Biochemist: The target is a CVNH domain-containing protein from Hypocreales: MKYSAIILSAGLVATAAAKDVSVCKGTGFTECIPITSAWTCDNLESKDGRPFVSGKVTSWGSCDIFSKSGCTGISNTVDTDGWSKFPFDVLSIRC

The starting binder is a nanobody: EVQLVESGGGLVQTGDSLRLSCAASGSTFSIKTMAWFRQAPGKQRELVARVSSRGTTAYADFAKVRFTISRDTAKQTVYLQMSSLRPEDTAVYYCAVSFGRLDYWGQGTQVTVSS

Modelled complex:
Amino acid sequence: MKYSAIILSAGLVATAAAKDVSVCKGTGFTECIPITSAWTCDNLESKDGRPFVSGKVTSWGSCDIFSKSGCTGISNTVDTDGWSKFPFDVLSIRC
Amino acid sequence: EVQLVESGGGLVQTGDSLRLSCAASGSTFSIKTMAWFRQAPGKQRELVARVSSRGTTAYADFAKVRFTISRDTAKQTVYLQMSSLRPEDTAVYYCAVSFGRLDYWGQGTQVTVSS
Repeated sequence: MKYSAIILSAGLVATAAAKDVSVCKGTGFTECIPITSAWTCDNLESKDGRPFVSGKVTSWGSCDIFSKSGCTGISNTVDTDGWSKFPFDVLSIRC
Repeated sequence: EVQLVESGGGLVQTGDSLRLSCAASGSTFSIKTMAWFRQAPGKQRELVARVSSRGTTAYADFAKVRFTISRDTAKQTVYLQMSSLRPEDTAVYYCAVSFGRLDYWGQGTQVTVSS
């Protein structure tokens, strides 16, 4: 994860890495499951059919959240402060 | 684009304190999280501490008591105050920032703690 670097200018290194995220079926970070997502799109599985309505990054950094599977539809970001209520039901994520 | 400049590393003795600094420049208004990581030889890079744009902090278990992260938003500078240093804290310490999904990293500053 942390061994790859792109030197874009003197002293600058940028990487992409897998991140841990908590996604929750209740607002205010209630009824949560942990997921790990990386640079490819991950569809979020809800075993009981209820949508994910809150969430936050639990490791560090930020991810993109999407209203439809396959990282399509409306998008926004989620970071370590998170959303106590997502701006839309989240069906996919890409970190 | 974000550029990071770390400073404050060095050789110290067990029990000493050390303060690391990292200044971010460039397109810094989108920076959400600033963090310190460390990597000892032959080990994976590990999170030490992070601080969000709202000031919310989190620490690795080994750092919770002895280390303090803080952030000066006006200067876009993140600090790591390290106290009661031990030989196992010897590592290259990297400052990192999140900008969207991308993580930007500094070159690292060596901290060496002798017994």

How does it sit?

Structural biologist: Numbering each chain sequentially, the target's loop residue Trp60 is surrounded by the binder's Thr33, Ala35, Phe37, Arg50, Ala96, Ser98, Asp103 and Trp105. CDR2 reaches target Asp81, while CDR3 extends toward target Lys19 and Arg94. All structures and outcomes here come from computation, not experiment.

Biochemist: CDR3's Leu102 grazes target Thr15. Tell me what Leu102 to Phe does to predicted affinity.

Structural biologist: Lowers it. No reliable pose emerges, and so light a contact doesn't explain why.

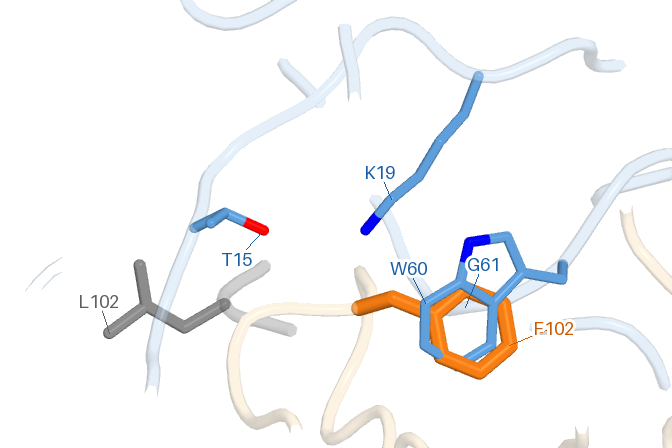
Leu102 to Phe on the earlier pose near target Thr15 and Trp60, with the old side chain gray, the new orange and target residues blue. Here and below, any dashes link polar atoms that lie close in one sampled model; the text follows the consensus of the predictions, so the two can differ.

Biochemist: In CDR3, Ala96 packs against target Trp60, Val97 brushes it, and Tyr104 meets target Leu12 and Ala14. With Ala96 to Gly, Val97 to Leu and Tyr104 to Asn, is modelled binding more or less avid?

Structural biologist: Less avid, with no dependable pose. Lost nonpolar packing may matter, but the substitutions can't be separated.

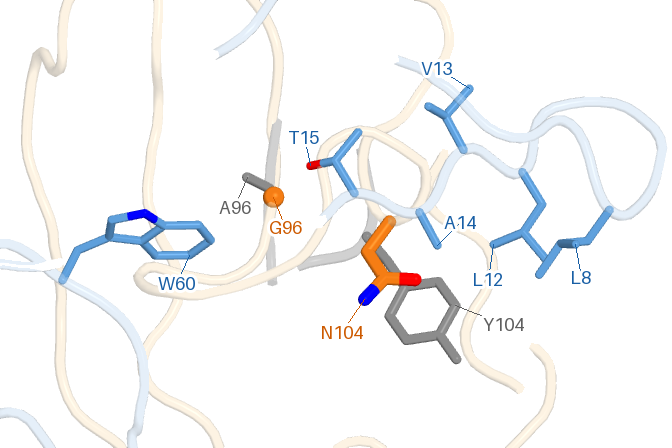
Tyr104 to Asn and Ala96 to Gly on the earlier pose, near target Leu12, Ala14 and Trp60.

Biochemist: If Ala96, against target Trp60, becomes Trp, which way does predicted binding move?

Structural biologist: Downward, and the placement becomes uncertain. There is probably no room for a second indole.

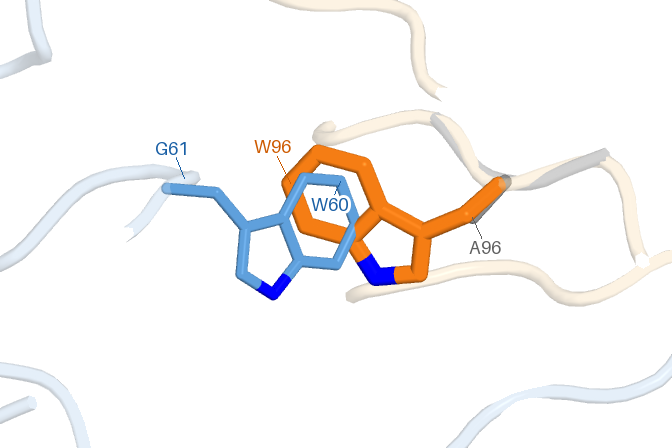
Ala96 to Trp on the earlier pose, beside target Trp60 and Gly61.

Biochemist: Ser98 lies against target Trp60 and Gly61. Does Ser98 to Ile, with its CDR3 neighbors Val97 to Ile and Tyr104 to Trp, strengthen or weaken the modelled complex?

Structural biologist: Weakens it, leaving no trustworthy pose. All three add bulk, so crowding is plausible.

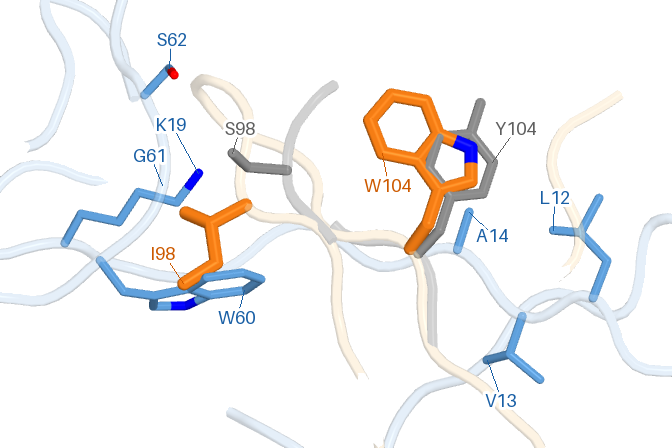
Ser98 to Ile and Tyr104 to Trp on the earlier pose, near target Ala14, Trp60 and Gly61.

Biochemist: CDR1's Ala35 and CDR3's Asp103 both touch target Trp60. Asp103 also makes a salt bridge to target Lys19 and a backbone hydrogen bond to Thr15. Is a variant with Ala35 to Ser, Ser98 to Thr and Asp103 to Asn predicted to bind worse?

Structural biologist: Yes, worse, without a convincing pose. Altering three neighbors of Trp60 together may spoil its pocket.

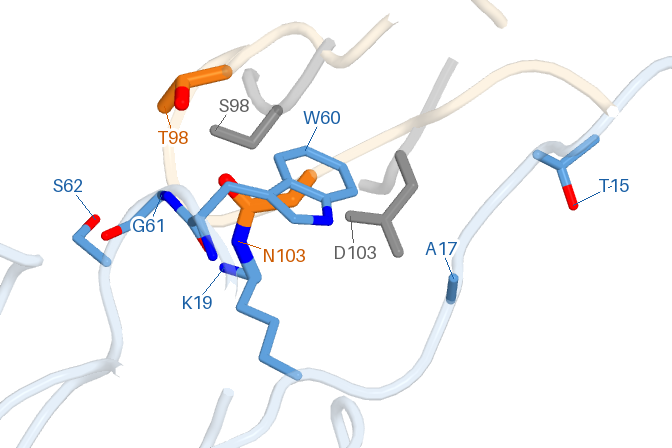
Asp103 to Asn and Ser98 to Thr, near target Thr15, Lys19 and Trp60.

Biochemist: What would you anticipate from Asp103 to Thr alone, at that salt bridge?

Structural biologist: Essentially no predicted change, so the starting design remains the running best. Thr103 loses the Lys19 and Thr15 bonds but packs and hydrogen-bonds with target Trp60, which may compensate. The charge seems dispensable.

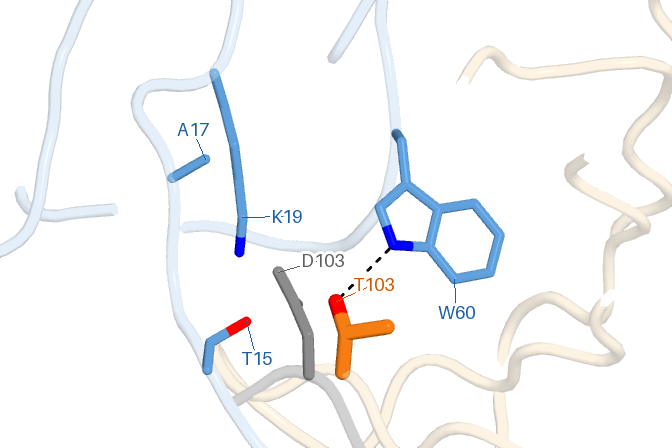
Asp103 to Thr, near target Thr15, Lys19 and Trp60.

Biochemist: Tyr104 rests on target Leu12 and Ala14. What does Tyr104 to Ile do to computed affinity?

Structural biologist: Leaves it about unchanged, and it isn't kept. Ile104 only skims target Val13, suggesting the ring's packing contributes little.

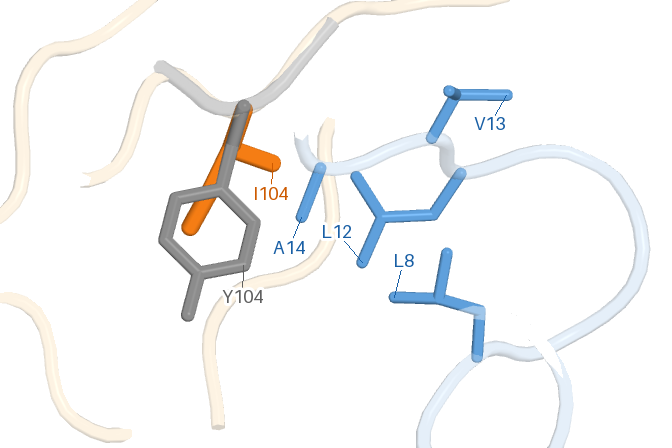
Tyr104 to Ile, near target Leu12, Val13 and Ala14.

Biochemist: With Asp103 to Gly, beside target Lys19 and Trp60, is predicted binding more or less avid?

Structural biologist: Less avid, with no settled pose. Since Thr was tolerated, I suspect lost packing against Trp60, or a looser backbone, rather than lost charge.

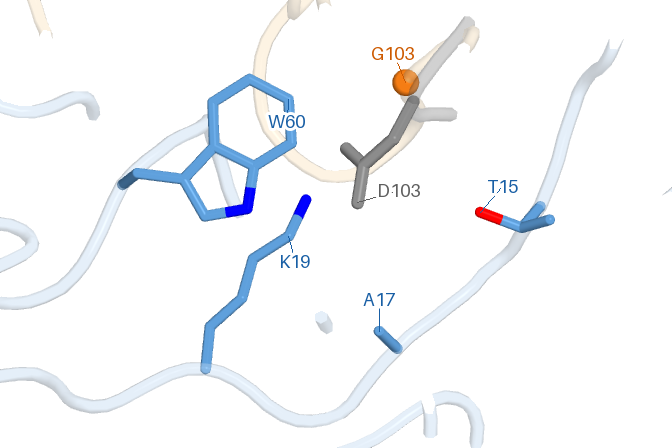
Asp103 to Gly on the earlier pose, near target Lys19 and Trp60.

Biochemist: In CDR1, Lys32 grazes target Ser62 and Asp79, and Thr33 touches Trp60. CDR2's Arg54 forms a salt bridge with target Asp81. Where do Lys32 to Arg, Thr33 to Asp and Arg54 to Lys move modelled binding?

Structural biologist: Upward, and this becomes the running best. Arg32 packs against target Thr77 and forms a salt bridge with Asp79. Asp33 keeps the Trp60 contact and hydrogen-bonds to target Thr80 and the Gly61 backbone. Lys54 still touches Asp81, without the bridge. The new polar bonds probably outweigh that loss, though no substitution is isolated.

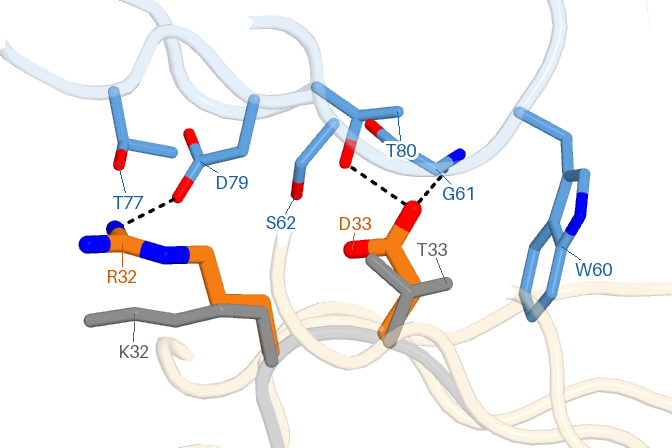
Thr33 to Asp and Lys32 to Arg, near target Gly61, Asp79 and Thr80.

Biochemist: CDR3's Arg101 forms a salt bridge with target Asp64 and contacts Cys63 and Cys95, but sits near the positive Arg94. Does Arg101 to Trp strengthen or weaken the predicted complex?

Structural biologist: Strengthens it, and it is carried forward. The pose shifts, and Trp101 packs against target Trp39, Asp64, Arg94 and Cys95, its backbone bonding to Lys2. A broad, neutral ring probably suits this patch by adding packing and removing repulsion.

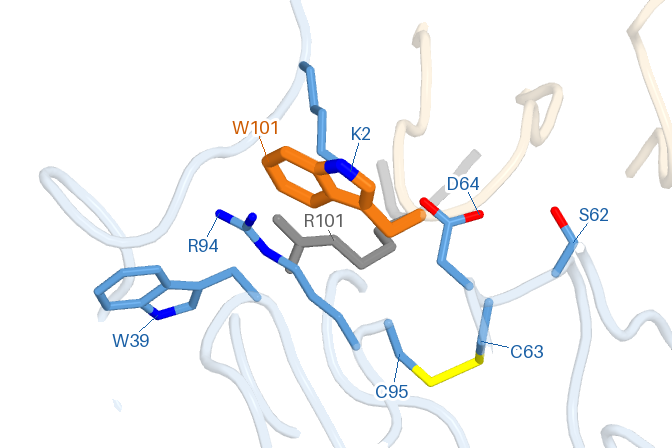
Arg101 to Trp, near target Trp39, Asp64, Arg94 and Cys95.

Biochemist: Phe99, also in CDR3, only brushes target Ser62. Is Phe99 to Ile predicted to bind worse than the running best?

Structural biologist: No, better, so it is kept. Ile99 touches just as lightly, but the pose shifts again. Trp101 reaches target Ala16, and Asp103 and Tyr104 recover contacts with target Thr15 and Ala14 lost in the previous shift, while Ser98 loses some hydrogen bonding. The benefit looks indirect, perhaps through loop shape.

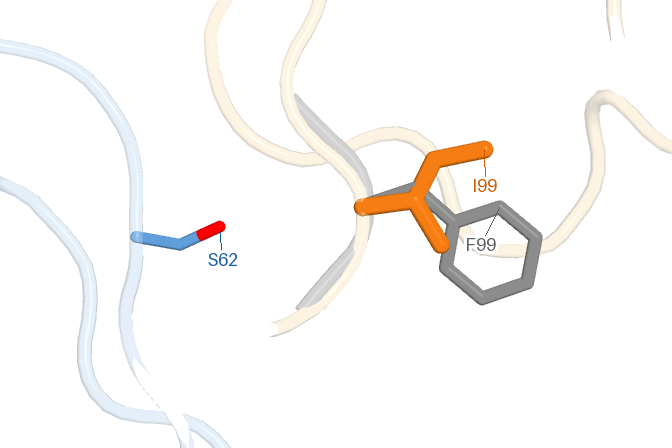
Phe99 to Ile beside target Ser62, with the old binder laid onto the new pose.

Biochemist: CDR2's Arg50 packs against target Trp60 and hydrogen-bonds to Ser59 and Thr80. Ser52 bonds to target Asp81, and Leu102 now touches Ala14. What do you anticipate from Arg50 to Gly, Ser52 to Met and Leu102 to Tyr?

Structural biologist: A steep predicted decline, with no credible pose. Stripping Arg50 from beside Trp60 is a likely cause, but the others could contribute.

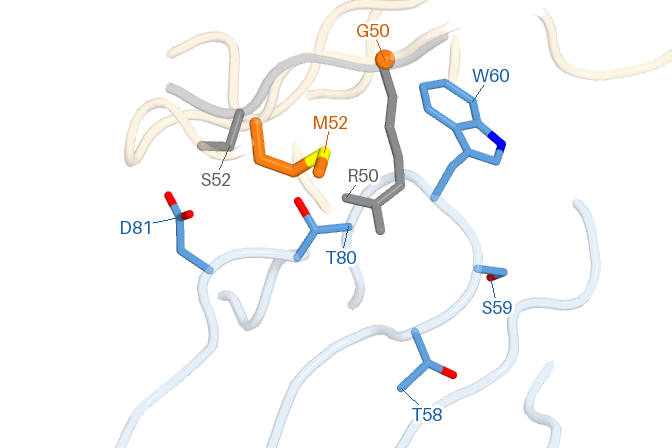
Ser52 to Met and Arg50 to Gly on the earlier pose, near target Trp60, Thr80 and Asp81.

Biochemist: CDR3's Gly100 makes backbone hydrogen bonds to the target strand at Ser62 and Cys63. What does Gly100 to Ser, with Ser52 to Gly and Ile99 to Leu, do to modelled affinity?

Structural biologist: Lowers it sharply. Gly52 loses the bond to target Asp81, yet binder Ser53 gains one. Ser100 keeps the backbone bonds and adds a bond to target Asp64, and Leu99 still grazes Ser62. These contacts don't explain so large a drop.

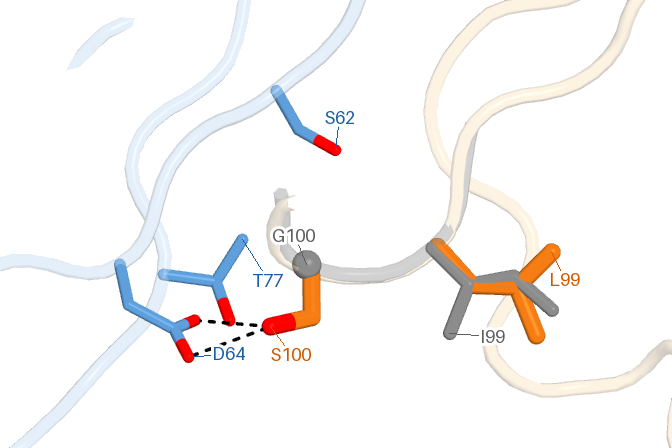
Gly100 to Ser and Ile99 to Leu, near target Ser62 and Asp64.

Biochemist: Ala96 and Asp103 flank target Trp60, and Gly100 hugs that strand. With Ala96 to Asn, Gly100 to Phe and Asp103 to Ala, is predicted binding more or less avid?

Structural biologist: Far less avid, and no pose is dependable. Crowding at 96 or 100, or lost contacts at 103, could each be responsible.

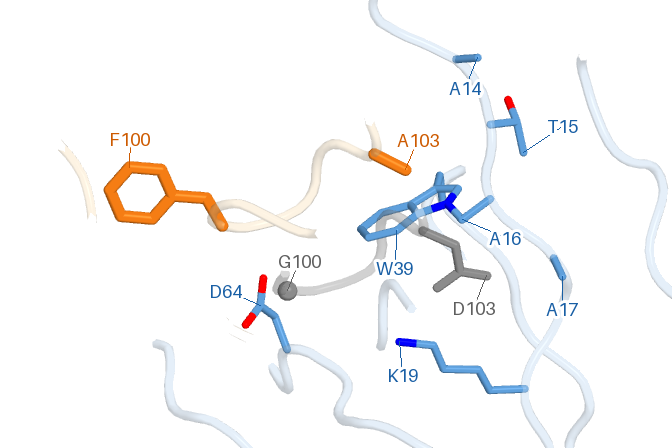
Asp103 to Ala and Gly100 to Phe, near target Thr15, Lys19 and Asp64.

Biochemist: Trp101 now lies against target Ala16, Trp39, Arg94 and Cys95. If it returns to Arg, which way does computed binding move?

Structural biologist: Downward, so Trp stays. Arg101 regains the salt bridge to target Asp64, but loses Trp39 and Ala16 and again approaches Arg94. Aromatic packing seems worth more here than that ion pair.

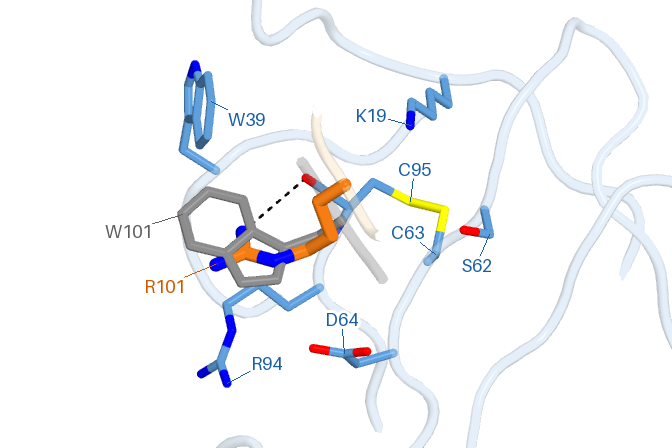
Trp101 to Arg, near target Trp39, Asp64 and Arg94.

Biochemist: CDR2's Thr56 hydrogen-bonds to target Asp81. Does Thr56 to Asn strengthen or weaken the modelled complex?

Structural biologist: Neither, and Thr stays. Asn56 also bonds to Asp81, so either donor apparently serves.

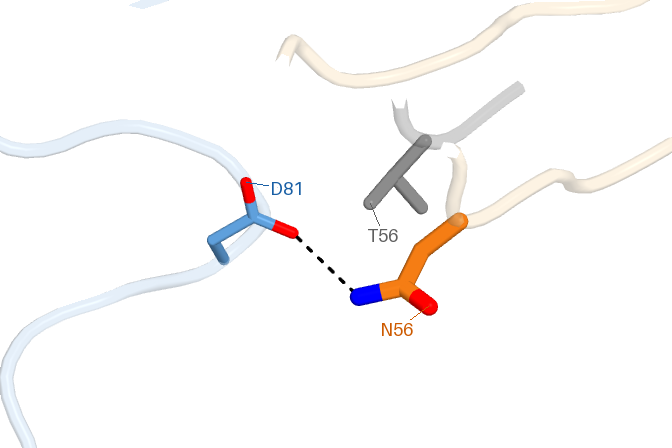
Thr56 to Asn, beside target Asp81.

Biochemist: Which design comes out best overall?

Structural biologist: The one carrying Lys32 to Arg, Thr33 to Asp, Arg54 to Lys, Phe99 to Ile and Arg101 to Trp: EVQLVESGGGLVQTGDSLRLSCAASGSTFSIRDMAWFRQAPGKQRELVARVSSKGTTAYADFAKVRFTISRDTAKQTVYLQMSSLRPEDTAVYYCAVSIGWLDYWGQGTQVTVSS

Its predicted binding is far better than the starting design's, though confidence in the interface is only moderate.

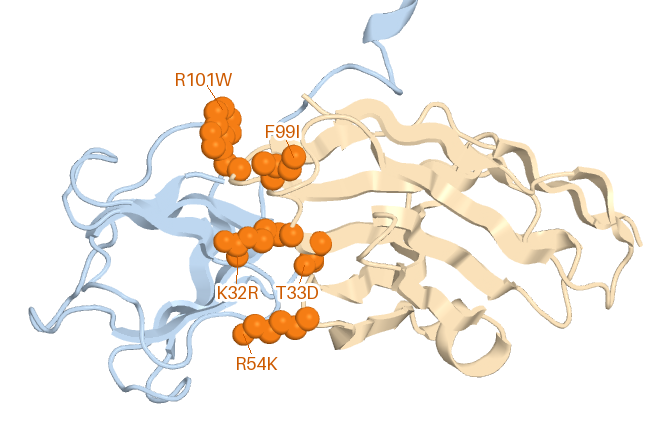
The final complex, with the target pale blue, the binder pale orange and substituted side chains as orange spheres.

Biochemist: What does this target want from a binder?

Structural biologist: The predictions favor a snug pocket for target Trp60, lined by the binder's small Ala35, Ala96 and Ser98, along with Phe37, Arg50 and Asp or Thr at 103. Around the target's Asp79 to Asp81 loop they favor polar partners: Arg32, Asp33 and Lys54 as a set, with hydrogen-bond donors at 52 and 56. In CDR3 they prefer Trp to Arg at 101, against target Trp39 and Arg94, and Ile to Phe at 99, while 104 accepts Tyr or Ile.

They disfavor Trp at 96, Phe at 102 and Gly at 103. Replacing Arg50, Ser52, Ser98 or Gly100 also looks risky, although those were changed only in combination with other residues.